The target is 4-oxalocrotonate tautomerase from Burkholderiales.

Target sequence: MPYLEILASPAPAARKRTAVQALTRSLVEHFGVSPQTVTVFFVATREDDYAHAGQLGETTVGQRVFAKLHAYPRHLTQRRAVVAAMTPVLAACFCTSPANVAIYFLDRARDEVAHGGTLVCDEPLTCPVTP

Starting nanobody, numbered sequentially along the chain: QVQLQESGGGLVQAGGSLRLSCAASGSLDDIFFAGWYRQAPGKEREFVAAIFRDDPTNYADSVKGRFTISRDNAKNTVYLQMNSLKPEDTAVYYCAVLLLGPTSGFYWGQGTQVTVSS

Predicted complex (target, then binder):
């Protein structure tokens, strides 16, 4: 189930390919999910698609990277581990400071996710669904 | 665990050159990223330059054409050649490495001071 939406300026596919492997590993190790359930979207932003403090465009502090992580609820210690593991990967991928990476955790209930026309809360109990 | 040791910082006149070195204590075989950051007093740490395993080098706009990043795989060392230095380049320079293999992790050096006098 977990998926990442990464809003950042464009990066070469080779860097994103390697970053995806590291990001997926972080979720497998710290959120206890199967790698087959991890999805990552790179949503490329132009300079005029970003604003901060009322100013359109990239600031002098460098490129900003925003990640939204949709997942079932996790313990605070798991979130801390994911933050520590993902932040440097995102900073390196987009050639920016770790201070420019923001990660937002969006907790999803099982009645808020559907796959193939079926809500997760309606799946059989024998289905291998990660809590 | 990888330890990073920076060297080559110091005091230099504007227009001068310095070469920073970052020696790694372990193998860099699984390197994703090796690079340099800098932090001036009262400012946030900023990206300077990076070298990637499978991608061209990248530079912050403020240093393009003046700084060159390189590495020596036999010595597990990353270099930053800094030419045409300006007082605005005065900062503590940090080496950083991201490894993705069995020793995966993000590693920082201790930092080395570069001071450019006018």
């Amino acid at each position: 189930m977990p998926y990442l939406e990464i809003l950042a300026s464009p990066a070469p596919a080779a860097r994103k390919r390697t970053a995806v492997q590291a990001l997926t590993r972080s979720l497998v190790e710290h959120f206890g999910v199967s790698p087959q359930t991890v999805t990552v979207f790179f949503v490329a932003t132009r300079e005029d698609d970003y604003a901060h403090a009322g100013q359109l465009g990239e600031t002098t502090v460098g490129q900003r990277v925003f990640a939204k992580l949709h997942a079932y609820p996790r313990h605070l210690t798991q979130r801390r581990a994911v933050v520590a593991a993902m932040t440097p990967v995102l900073a390196a991928c987009f050639c920016t400071s770790p201070a420019n990476v923001a990660i937002y955790f969006l907790d999803r209930a099982r009645d808020e996710v559907a796959h193939g026309g079926t809500l997760v809360c309606d799946e059989p109990l024998t289905c291998p669904v990660t809590p | 665990q990888v330890q990073l040791q920076e060297s080559g910082g110091g005091l230099v006149q504007a227009g001068g050159s310095l070469r920073l070195s970052c020696a790694a204590s372990g193998s860099l075989d699984d390197i994703f990223f090796a690079g340099w950051y800098r932090q001036a007093p009262g400012k946030e740490r900023e990206f300077v330059a990076a070298i990637f395993r499978d991608d061209p080098t990248n530079y912050a706009d403020s240093v393009k054409g003046r700084f060159t990043i390189s590495r020596d795989n036999a010595k597990n060392t990353v270099y930053l050649q800094m030419n045409s230095l300006k007082p605005e380049d005065t900062a503590v320079y940090y080496c950083a490495v991201l490894l993705l293999g069995p020793t995966s992790g993000f590693y920082w050096g201790q930092g080395t001071q570069v001071t450019v006098s006018s």

All structures and binding outcomes here are computed predictions, and none has been measured.

Q: Is the predicted effect of F33->Y/S104->N on affinity positive, negative, or null?

A: Negative, by a wide margin. In the binder's CDR1, Y33 rests against target A92 just as F33 did. In CDR3, S104 had no steady partner, while N104 hydrogen bonds to target R25. However, the binder's framework Y37 loses its hydrogen bond to the backbone of target T96. That loss may outweigh the new bond, though neither change can be blamed separately. The starting design remains the running best.

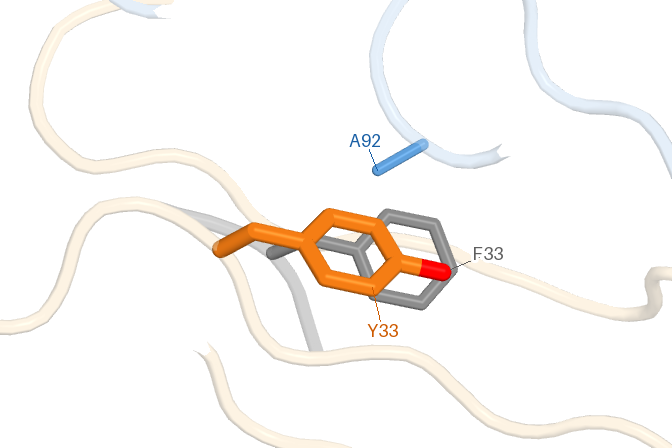
F33->Y beside target A92, with the old side chain in gray, the new one in orange and the target in blue. Dashes in these pictures mark polar contacts in a single prediction; the discussion ignores those that don't recur across predictions.

Q: Does F52->W/N58->F reduce the binder's predicted affinity for the target?

A: Yes, it reduces it sharply. Both positions are in CDR2, where F52 lay against target R15 and C95, and N58 also touched C95. The variant cannot be placed on the target with confidence, so its contacts are unknown. Enlarging both side chains may crowd the area around C95. Neither change is kept.

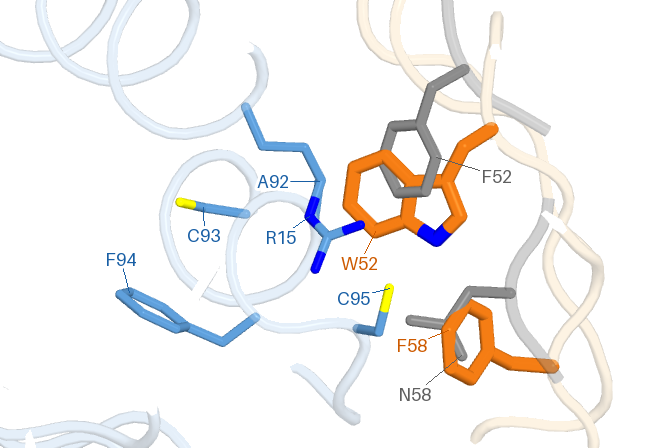
F52->W/N58->F with target R15 and the stretch from A92 to C95.

Q: Does F52->M/L98->F confer improved recognition of the target in the model?

A: No, predicted recognition becomes far worse. Methionine replaces the rigid ring beside target R15 and C95 with a flexible chain. Phenylalanine adds bulk in CDR3, where L98 met target P88 and V89 on a helix. No reliable pose emerges, which suggests that keeping these positions hydrophobic is not enough. The step is discarded.

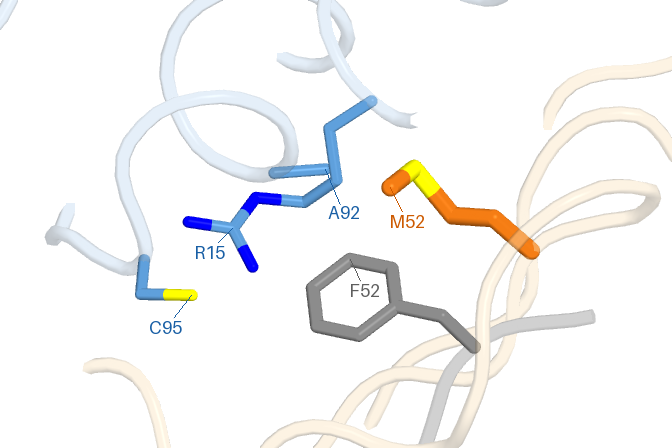
F52->M with target R15, A92 and C95.

Q: What would you expect if P102->R were applied to the binder?

A: Expect stronger binding, probably. Neither proline nor arginine at this CDR3 position touches the target steadily, so the contacts do not explain the gain. Removing proline's backbone constraint might let the loop settle differently. R102 is carried forward in the new running best.

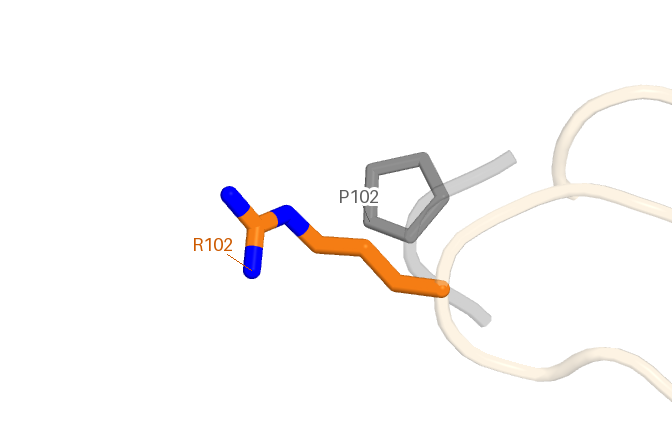
P102->R, with no target residue near enough to draw.

Q: Does F33->H/F52->I hurt the binder's predicted binding?

A: Yes, it hurts badly. The binder's F33 covered target A92, and its F52 reached target R15 and C95. With a more polar ring at the first position and a branched chain at the second, the model finds no convincing way to dock the binder. Either change could weaken the nonpolar contact here, and both are dropped.

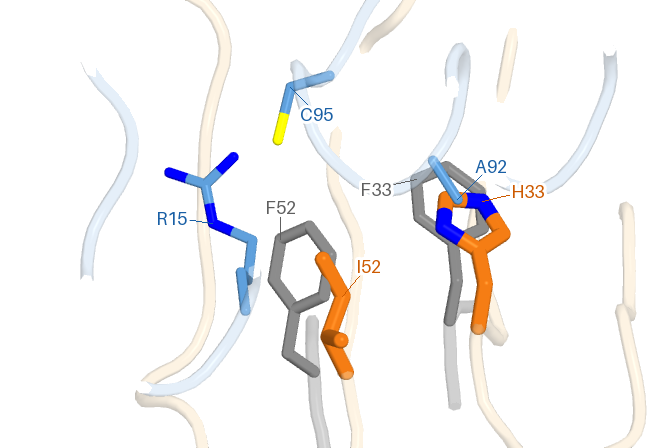
F33->H/F52->I with target R15, A92 and C95.

Q: Is F52->K expected to have a positive, negative, or null effect on affinity?

A: Strongly negative. The contacts that F52 made with target R15 and C95 give way to an uncertain pose, and this time a single change is responsible. Lysine lacks the flat face that can lie along an arginine, and its positive charge may also be unwelcome beside R15. The running best keeps F52.

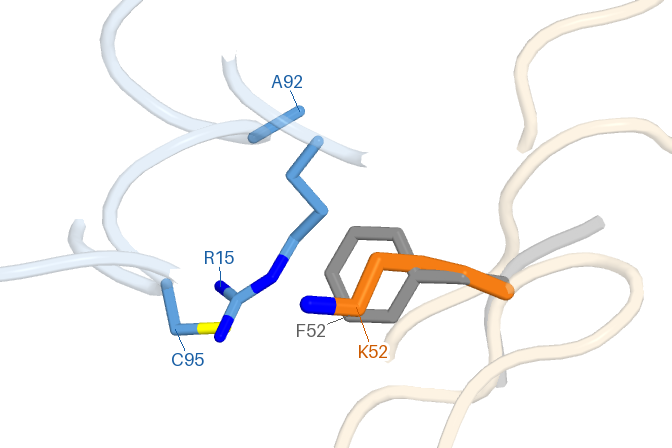
F52->K laid onto the earlier design's pose, with target R15, A92 and C95.

Q: Does F32->E reduce the binder's modelled affinity?

A: Yes, it reduces it greatly. In CDR1, F32 sat among target R15, T18 and A92. E32 instead touches target A22 and forms a salt bridge with R25, and the whole binder shifts. Its F33 and Y37 pick up contacts with target P88, and Y37 also reaches P98. Meanwhile Y37 loses its bond to target T96, and F52 leaves R15 and C95. The salt bridge apparently cannot make up for abandoning the original fit, so F32 stays.

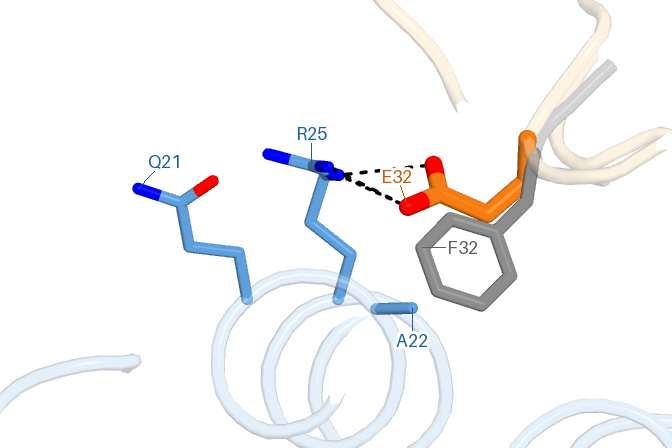
F32->E with target Q21, A22 and R25, showing the old binder laid onto the new pose.

Q: Does F32->R/F33->Y improve predicted recognition of the target?

A: No, it worsens considerably. The two CDR1 phenylalanines shared target A92, with F32 also reaching R15 and T18. The variant has no dependable pose. Arginine would bring a positive charge close to target R15, and tyrosine would add a hydroxyl near a nonpolar contact, but their effects cannot be separated. Neither is carried forward.

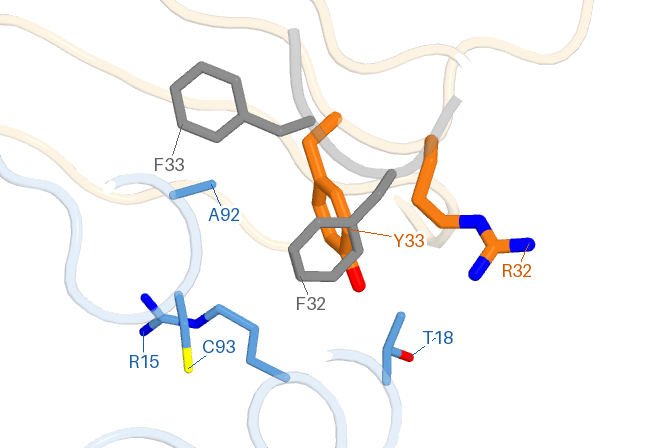
F32->R/F33->Y laid onto the earlier design's pose, with target R15, T18, A92 and C93.

Q: What would you expect from F32->S/L100->R?

A: Expect much weaker binding, most likely. Serine is too small to span target R15, T18 and A92 as F32 did. In CDR3, L100 touched target A22 and made a backbone hydrogen bond to R25, so arginine there could put like charges together. These remain inferences, because the modelled placement is unreliable. The running best is unchanged.

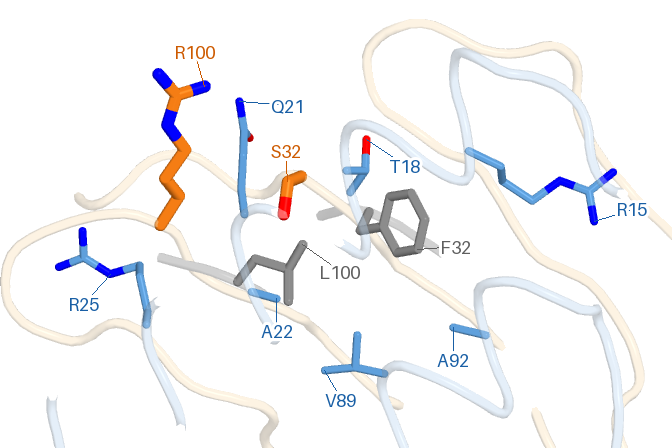
F32->S/L100->R with nearby target residues, including R15, T18, A22, R25 and A92.

Q: Does F32->W/T103->L hurt binding in the model?

A: No, it helps. W32 retains the phenylalanine's contacts with target R15, T18 and A92, and extends to A19 and C93. A larger ring plausibly fills more of this space between the target's helices. In CDR3, neither T103 nor L103 has a steady partner. The contacts point toward tryptophan, but the changes came together and the credit cannot be divided. Both join the running best.

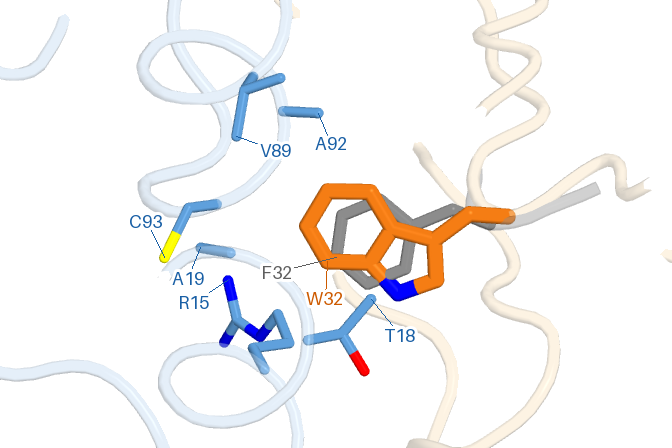
F32->W with target R15, T18, A19, V89, A92 and C93.

Q: Is the computed effect of F52->I/D55->P on affinity positive, negative, or null?

A: Negative, and large. In the running best, F52 spans target R15, A92 and C95, whereas I52 reaches only R15. Also in CDR2, P55 stays against target P12 and R15 but cannot form the salt bridge that D55 made with R15. The binder's W32 gains a contact with target V89, which seems poor compensation for those losses. The step is not kept.

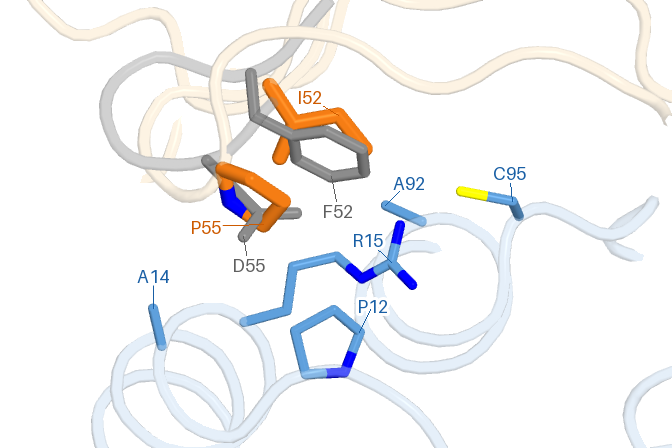
F52->I/D55->P with target P12, A14, R15, A92 and C95.

Q: Does D55->G/G105->K reduce the binder's predicted affinity?

A: No, it raises it. G55 gives up the aspartate's contact with target P12 and its salt bridge to R15. In CDR3, K105 only grazes target P88, where glycine had no steady contact. Elsewhere, the binder's W32 trades target A19 for V89, its L98 moves from V89 to A92, and its L103 now meets V89.

The gain may come from this rearranged hydrophobic fit, although neither change is tested alone. The salt bridge is evidently dispensable in this setting. Both changes go into the running best.

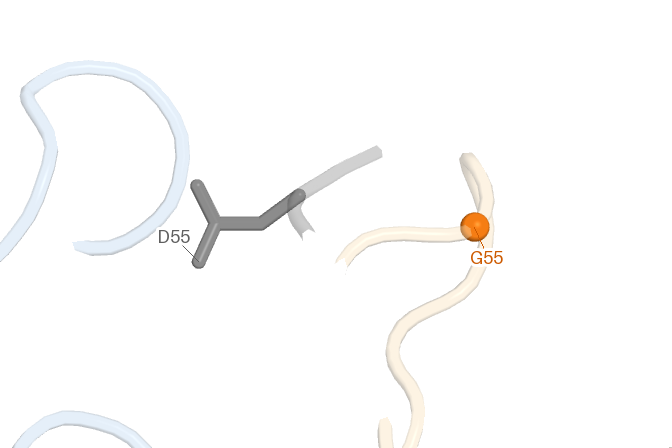
D55->G with the old binder laid onto the new pose and no target residue near enough to draw.

Q: Does F52->I confer improved recognition in the model?

A: No, predicted recognition falls steeply. F52 linked target R15, A92 and C95, and with isoleucine the pose becomes uncertain. Earlier steps paired I52 with another change, but here it is enough to cause the drop by itself. Isoleucine is hydrophobic too, so the site probably depends on the ring's shape and reach. F52 is retained.

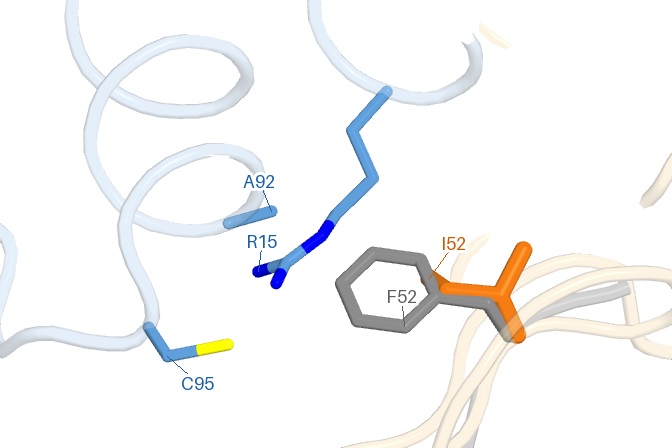
F52->I laid onto the earlier design's pose, with target R15, A92 and C95.

Q: What would you expect if the binder received F33->W?

A: Expect weaker binding. W33 keeps the contact with target A92 and adds a hydrogen bond to its backbone. The binder's Y37 also gains target P98, and its N58 bonds to target R15. Yet neighboring W32 loses A92. The bulkier ring may disturb its neighbor's fit by more than the new bonds repay, so F33 stays.

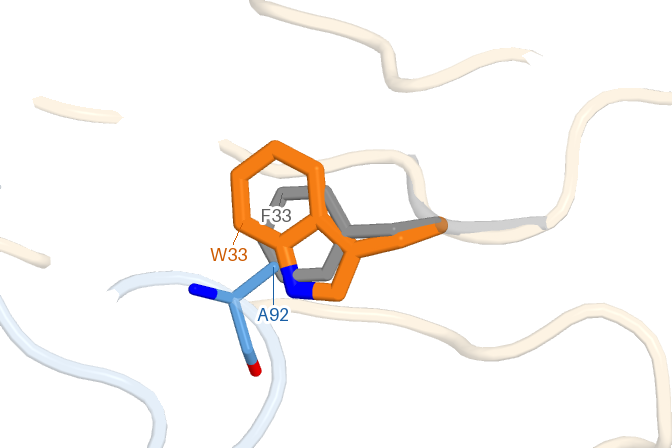
F33->W beside target A92.

Q: Does S104->D hurt predicted binding?

A: No, binding is essentially unchanged in the model. By now the binder's S104 touches target A85 on a helix, and D104 does the same. The added charge finds no salt-bridge partner and seems to cost little. The running best keeps serine.

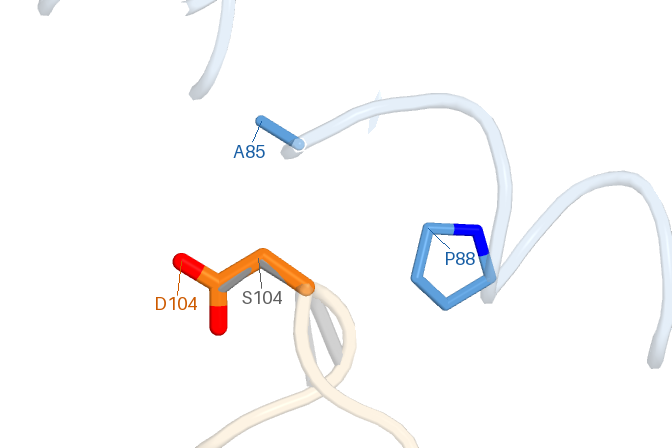
S104->D with target A85 and P88.

Q: Is the predicted effect of F52->R/S104->Y on affinity positive, negative, or null?

A: Heavily negative. F52 lay across target R15, A92 and C95, and S104 touched target A85, but the variant yields no trustworthy pose. Arginine beside target R15 is a plausible culprit, given how lysine fared. Tyrosine's bulk near target A85 could also contribute. Neither change is kept.

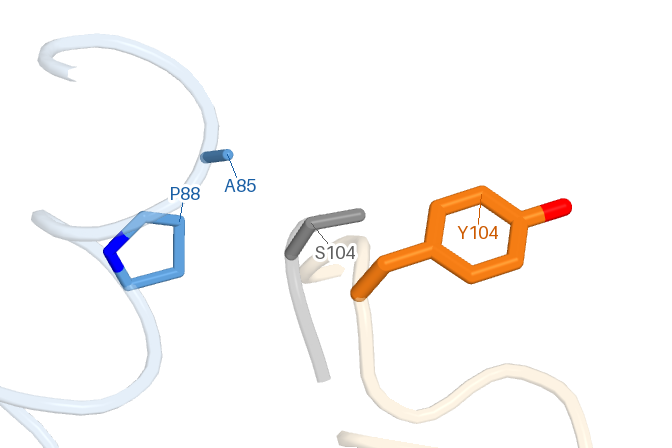
S104->Y laid onto the earlier design's pose, with target A85 and P88.

The best design overall carries F32->W/D55->G/P102->R/T103->L/G105->K. It has a confidently modelled interface and is predicted to bind far better than the starting nanobody.

Final sequence: QVQLQESGGGLVQAGGSLRLSCAASGSLDDIWFAGWYRQAPGKEREFVAAIFRDGPTNYADSVKGRFTISRDNAKNTVYLQMNSLKPEDTAVYYCAVLLLGRLSKFYWGQGTQVTVSS

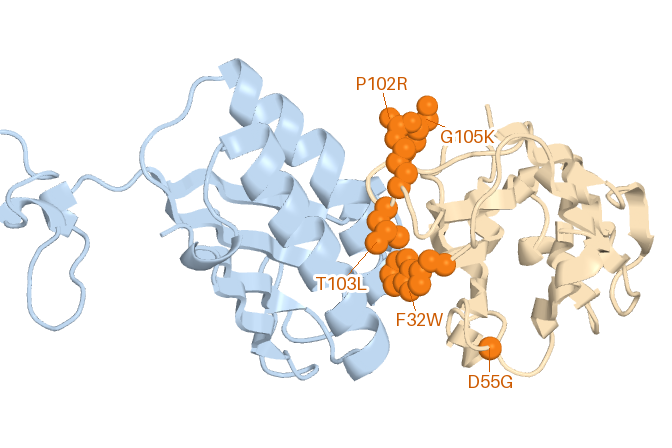
The final complex, with the target in pale blue, the binder in pale orange and the side chains that differ from the start as orange spheres.

For this target, the predictions favor aromatic and hydrophobic side chains covering the surface around A92. Binder position 32 suits a large ring, with tryptophan reaching target R15, T18, V89, A92 and C93. Phenylalanine is preferred at binder position 33, against target A92, and at 52, across target R15, A92 and C95. Every variant that replaces F52 is predicted to bind far worse.

Around that core, the binder's L98, L103 and F106 cover the target's helical surface at A22, P88, V89, A91 and A92. Its F47 and N58 meet target C95, W108 meets P98, and Y37 and R45 hydrogen bond to T96 and S97. These contacts appear in the final model, but none is tested alone. Binder position 104 accepts serine or aspartate, and position 55 can do without its salt bridge.

The predictions argue against charged or small polar residues at binder position 32, extra bulk at 33, and losing the phenylalanine at 52. They also give little reason to pursue a new hydrogen bond or salt bridge if it unsettles the existing fit.